Target, a recombinase: MAYEKLVTSVDDLHEISGYAHDHFEQGGGPLKVRITNSGKRSLSQNSLMWKWLTEIAEQTKEKGYGSYDSEDMHEYFKDKFCTDKALTIGKTTIQVKSTKKLDKGEMTFYMNQIHQWAVNAGFRLSMPEDSEYMKLMQSQNM

Starting nanobody: QVQLVESGGGLVQAGGSLRLSCAASGSTDTIFDSGWYRQAPGKQRELVAAIRVGGRTNYADSVKGRFTLSRDNAKNTVYLQMNSLKPEDTAVYYCNVNQGGDYWGQGTQVTVSS

A model of the two together, with the target as the first chain:
Amino acid sequence: MAYEKLVTSVDDLHEISGYAHDHFEQGGGPLKVRITNSGKRSLSQNSLMWKWLTEIAEQTKEKGYGSYDSEDMHEYFKDKFCTDKALTIGKTTIQVKSTKKLDKGEMTFYMNQIHQWAVNAGFRLSMPEDSEYMKLMQSQNM
Amino acid sequence: QVQLVESGGGLVQAGGSLRLSCAASGSTDTIFDSGWYRQAPGKQRELVAAIRVGGRTNYADSVKGRFTLSRDNAKNTVYLQMNSLKPEDTAVYYCNVNQGGDYWGQGTQVTVSS
């Protein structure tokens, strides 16, 4: 099973180095690191995703869990649900997560996982019927 | 209510490595800050490494560059990779999560022999 990690910041690179360190300490062989860029995604999916991240962040404060913002939620859910893309740095290939690299179908699937998580965890998300997310959900479930 | 299960401690020679794991369970809500603390005999519990919900990490100066904290949110598990271990790293290591209050694991002994 390939290790995959979405890189959106320098801190994400630190986590990748930790994985590589453990791999070699356990006697693992050479690693191949692959970097791939996202294709452009729909703005309406992106807008709704960020609305959800904001709604979740506000609700964590209401629930007393902590004081987080939408960027904190973005990094949390990317690590949890975003599909990995390859990242190559020198002789090392790693997998990374970026919502910017998701096509419309991949983004819909990612957002589905956030939605299901929210229902199970007791968070409320806006579900506008005219959003691209809802339209893609309906077309794919047929 | 969060329950924490730690593993990975043990006895190791100076210069060696260990990886600690902490799996969180018992709550349908998994959003929390987490980290590792340690307590040597006769000393107060001290922060070793912490990771925020957003992924930013913070390390005690004494471990910076040797220890690496990582997290797998799909598995609700936090890892501490400890390299270049020194006898002064000998302690009971405790996993911590904060979700409006602190939750602690049972502790795992790390012993670094000279």

The site was mostly helical. Target Thr60, Tyr68, Met73, Tyr76 and Trp117 surrounded binder Ile31, while target Asp79 and Lys80 met the framework and a loop bearing target Tyr65 met CDR3. Numbering is sequential along each chain, not an antibody scheme. All structures and binding outcomes here were computed rather than measured.

## Candidate 1: T28W/F32A

T28W/F32A improved predicted binding and became the running best. In CDR1, Trp28 lost threonine's faint contact with target Asn120 and Ala121, while Ala32, like phenylalanine, only grazed target Tyr68. Binder Thr30 gained a backbone hydrogen bond to target Tyr76, and binder Ala74 settled against target Lys80. The loop may have seated better, though neither mutation could be credited alone.

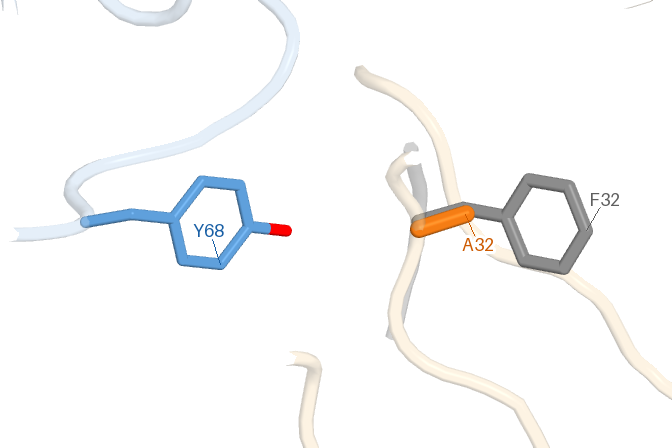
F32A beside target Tyr68, with the old side chain gray, the new one orange and target residues blue. These views use one predicted model apiece and draw its polar contacts as dashes; the text goes by what most predictions agree on, which may be fewer bonds.

## Candidate 2: R52T/G101E

Adding R52T/G101E gave a better predicted binder, and both were carried forward. Neither position, in CDR2 and CDR3 respectively, held a steady target contact before or after, so the contacts did not explain the gain.

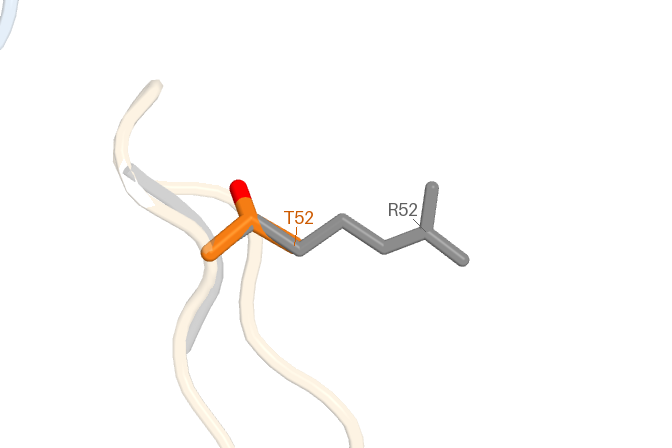
R52T, with no target residue near enough to draw.

## Candidate 3: G54S

G54S was predicted to be very damaging. In CDR2, Gly54 had only brushed target Asp72 and Glu75, whereas serine pressed against both. It may have crowded this acidic patch or disfavored a backbone shape that glycine allows.

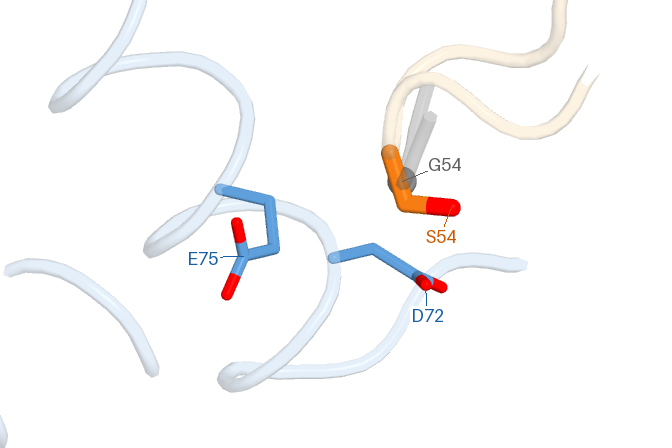
G54S with target Asp72 and Glu75.

## Candidate 4: W28T/G54S

Predicted binding was greatly reduced by W28T/G54S. The restored Thr28 skimmed target Trp117, where tryptophan had made no lasting contact, and Ser54 again leaned on target Asp72 and Glu75. Since G54S was costly alone, this revealed little about position 28.

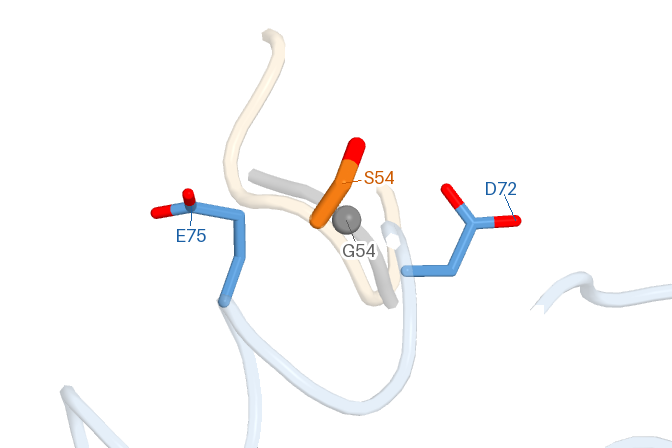
G54S next to target Asp72 and Glu75.

## Candidate 5: D29N/R56L

D29N/R56L was far less likely to bind, by the model. In the running best, CDR1 Asp29 formed a salt bridge with target Lys80 and lay against target Trp117, while CDR2 Arg56 paired with target Asp72. The candidate could not be placed reliably, plausibly because both complementary charges were gone.

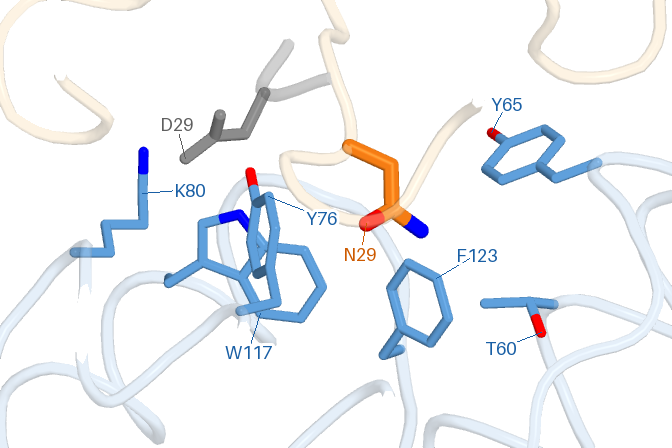
D29N laid onto the earlier pose, with target residues including Lys80 and Trp117.

## Candidate 6: I31L/N98L

I31L/N98L made a much poorer predicted binder. Leu31 kept target Met73, Tyr76 and Trp117 but lost Thr60 and Tyr68, suggesting that isoleucine's branching fitted the pocket better. In CDR3, position 98 stayed marginally in touch with target Tyr68 but left Tyr65. Binder Asn73 also lost its hydrogen bond to the backbone of target Tyr76.

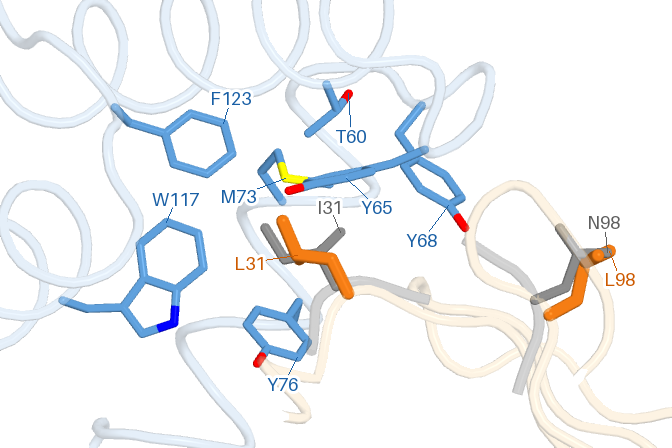
I31L/N98L among target residues including Thr60, Tyr68, Met73, Tyr76 and Trp117.

## Candidate 7: G54S/E101G

G54S/E101G was predicted to diminish binding sharply. Position 101 had no stable target contact either way. Ser54 again sat closer than glycine against target Asp72 and Glu75, and binder Asn73 lost a backbone hydrogen bond to target Asp79. The serine alone could have accounted for the drop.

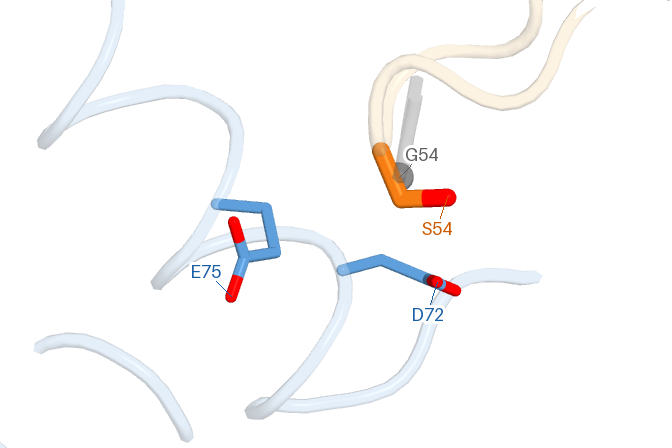
G54S alongside target Asp72 and Glu75.

## Candidate 8: S34R

S34R was predicted to boost binding and joined the running best. Neither serine nor arginine at this CDR1 position engaged the target steadily, and binder Asp29 stopped packing against target Trp117. The gain belonged to this single mutation, but the contacts did not show why.

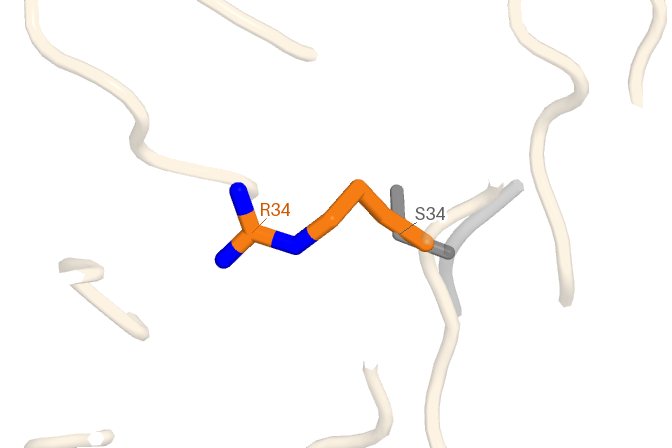
S34R, with no target residue within drawing range.

## Candidate 9: A32F/V53I

With A32F/V53I, predicted binding fell steeply. Phe32 gave up alanine's light contact with target Tyr68, while CDR2 Ile53 kept valine's partners, target Tyr68, Asp72 and Tyr76. Binder Asp29 regained packing against target Trp117, but Ile31 lost target Thr60. The added bulk may have shifted CDR1.

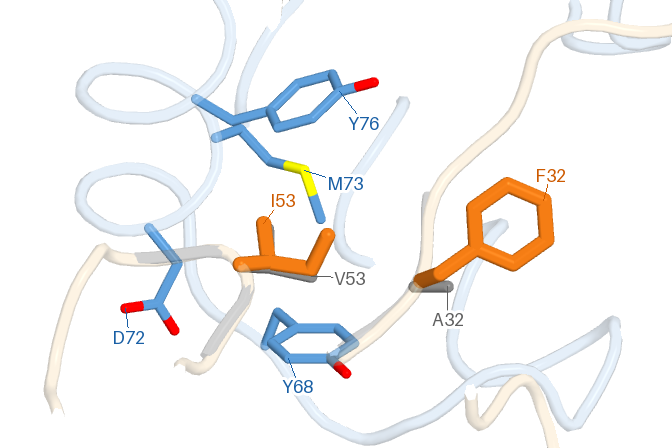
A32F/V53I with target Tyr68, Asp72, Met73 and Tyr76.

## Candidate 10: T30M/G54S

T30M/G54S was a poorer predicted binder. Met30 lost the backbone hydrogen bond to target Tyr76, and binder Asp33 no longer rested on target Tyr68. Ser54 met target Glu75 and hydrogen-bonded to target Asp72, and binder Ala74 reached target Lys80, but these additions apparently did not compensate.

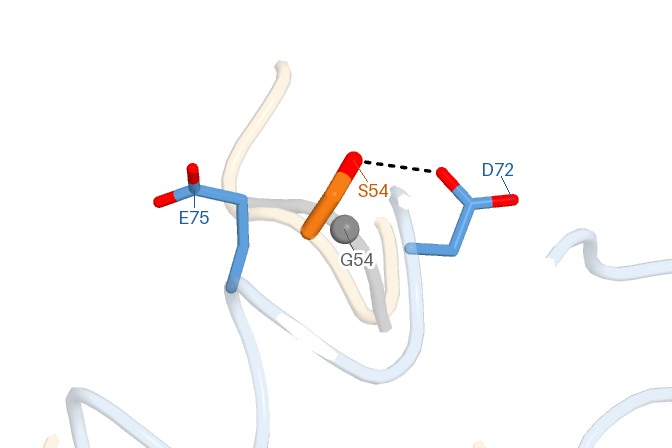
G54S near target Asp72 and Glu75.

## Candidate 11: A32V

A32V reduced predicted binding. Both side chains made only glancing contact with target Tyr68, so the contacts offered no explanation. Branched valine may have suited the loop's shape less well.

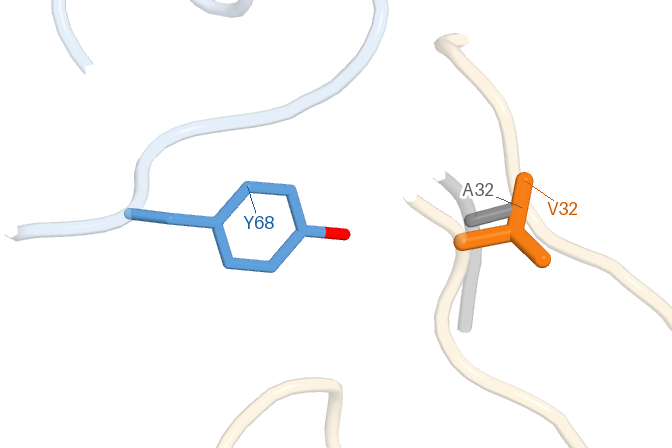
A32V beside target Tyr68.

## Candidate 12: D29T/A32D

The model rated D29T/A32D much less likely to bind. Thr29 kept the backbone hydrogen bond to target Trp117 but lost aspartate's other hydrogen bond there and its salt bridge to target Lys80. That lysine also lost its bond to binder Asn76. Asp32, like alanine, hardly reached target Tyr68. The missing charge pair was a plausible cause, though not isolated.

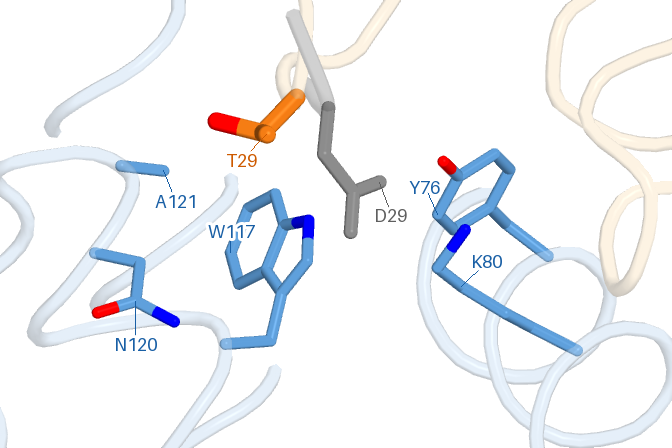
D29T with target residues including Lys80 and Trp117.

## Candidate 13: D29W/G100A

D29W/G100A was predicted to be severely damaging, and no dependable pose emerged. Tryptophan removed the charge facing target Lys80. Alanine added a methyl group where CDR3 Gly100 had bonded backbone to backbone with target Tyr65. Either could have unsettled the interface.

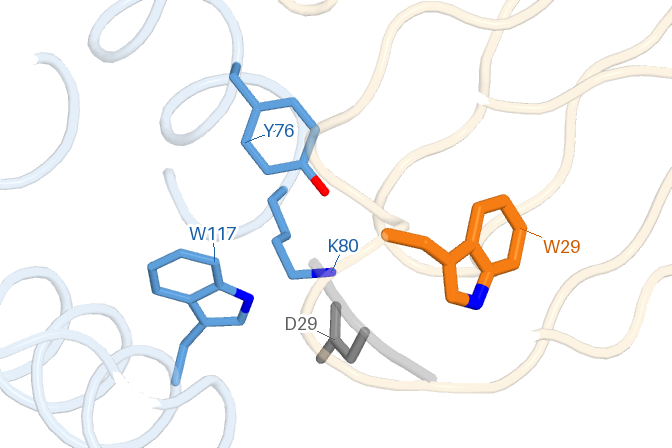
D29W laid onto the earlier pose, with target Tyr76, Lys80 and Trp117.

## Candidate 14: G54P/G100R

G54P/G100R gave a far poorer predicted binder, whose placement was uncertain. It replaced glycines beside target Asp72 and Glu75 and at target Tyr65. Rigid proline and bulky arginine may each have hindered a close backbone approach.

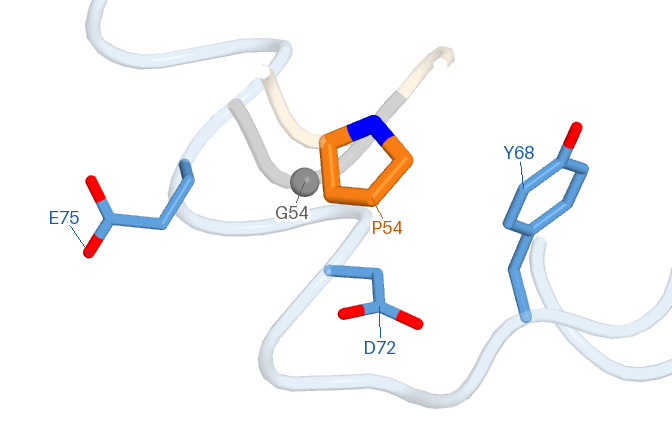
G54P with target Tyr68, Asp72 and Glu75.

## Candidate 15: T30N/D33T

Predicted binding dropped heavily with T30N/D33T. Thr30's backbone hydrogen bond to target Tyr76 disappeared, as did Asp33's hydrogen bond and packing with target Tyr68. The replacements made only faint contacts, suggesting that polarity without matching geometry was insufficient.

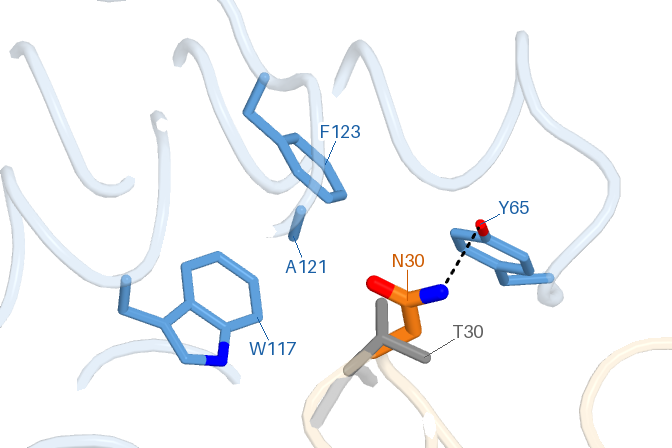
T30N with target Tyr65, Trp117, Ala121 and Phe123.

## Candidate 16: V53I/G100D

V53I/G100D was predicted to diminish binding greatly. Val53 had nestled among target Tyr68, Asp72 and Tyr76, and Gly100 had bonded to target Tyr65. Larger residues may have fitted poorly, but without a trustworthy pose the new contacts were unknown.

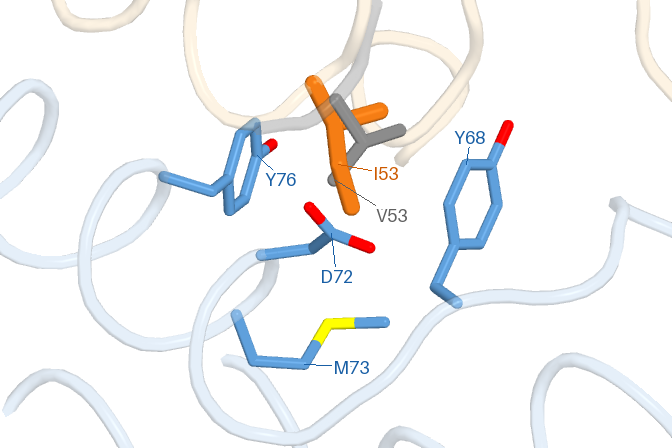
V53I with target Tyr68, Asp72, Met73 and Tyr76.

## Candidate 17: I31F/V53I

I31F/V53I was far less likely to bind, by the model, and yielded no reliable pose. Both mutations enlarged side chains already lying against target Tyr68 and Tyr76, which may have overfilled that surface.

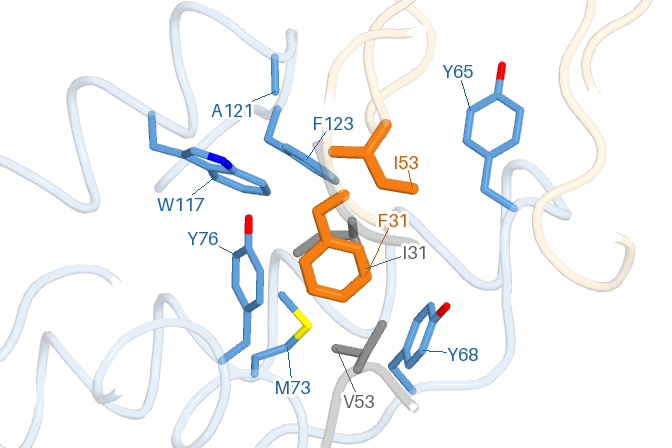
I31F/V53I among target residues including Tyr68, Met73, Tyr76 and Trp117.

## The final design and what the target favored

Candidate 8 was the overall best, a far better predicted binder than the start, carrying T28W/F32A/S34R/R52T/G101E.

Final sequence: QVQLVESGGGLVQAGGSLRLSCAASGSWDTIADRGWYRQAPGKQRELVAAITVGGRTNYADSVKGRFTLSRDNAKNTVYLQMNSLKPEDTAVYYCNVNQGEDYWGQGTQVTVSS

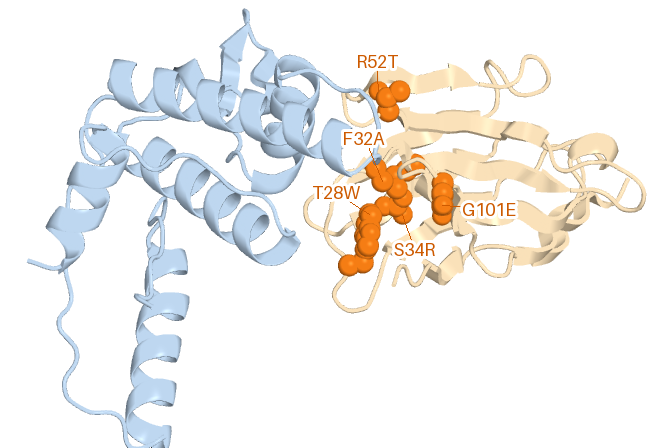
The final complex, target pale blue and binder pale orange, with side chains that differ from the start as orange spheres.

The retained mutations all lay at positions with little or no target contact. The modelled interface centred on binder Ile31 in the largely hydrophobic pocket, with Val53 against the same tyrosines. Around them, binder Asp29, Arg56 and Arg71 formed salt bridges with target Lys80, Asp72 and Asp79, respectively. Binder Thr30, Asp33 and Gly100 hydrogen-bonded to target Tyr76, Tyr68 and Tyr65. Framework Asn73 and Asn76 added bonds around target Asp79 and Lys80, though neither was varied.

The predictions favored closely fitting aliphatic side chains at binder positions 31 and 53, aspartate at 29 and 33, threonine at 30, arginine at 34 and 56, alanine at 32 and glycine at 54 and 100. Only positions 32, 34 and 54 were tested singly, so the other preferences were inferred from paired mutations. The predictions argued against enlarging the core side chains, removing charge pairs or replacing those glycines, even when a replacement added contacts.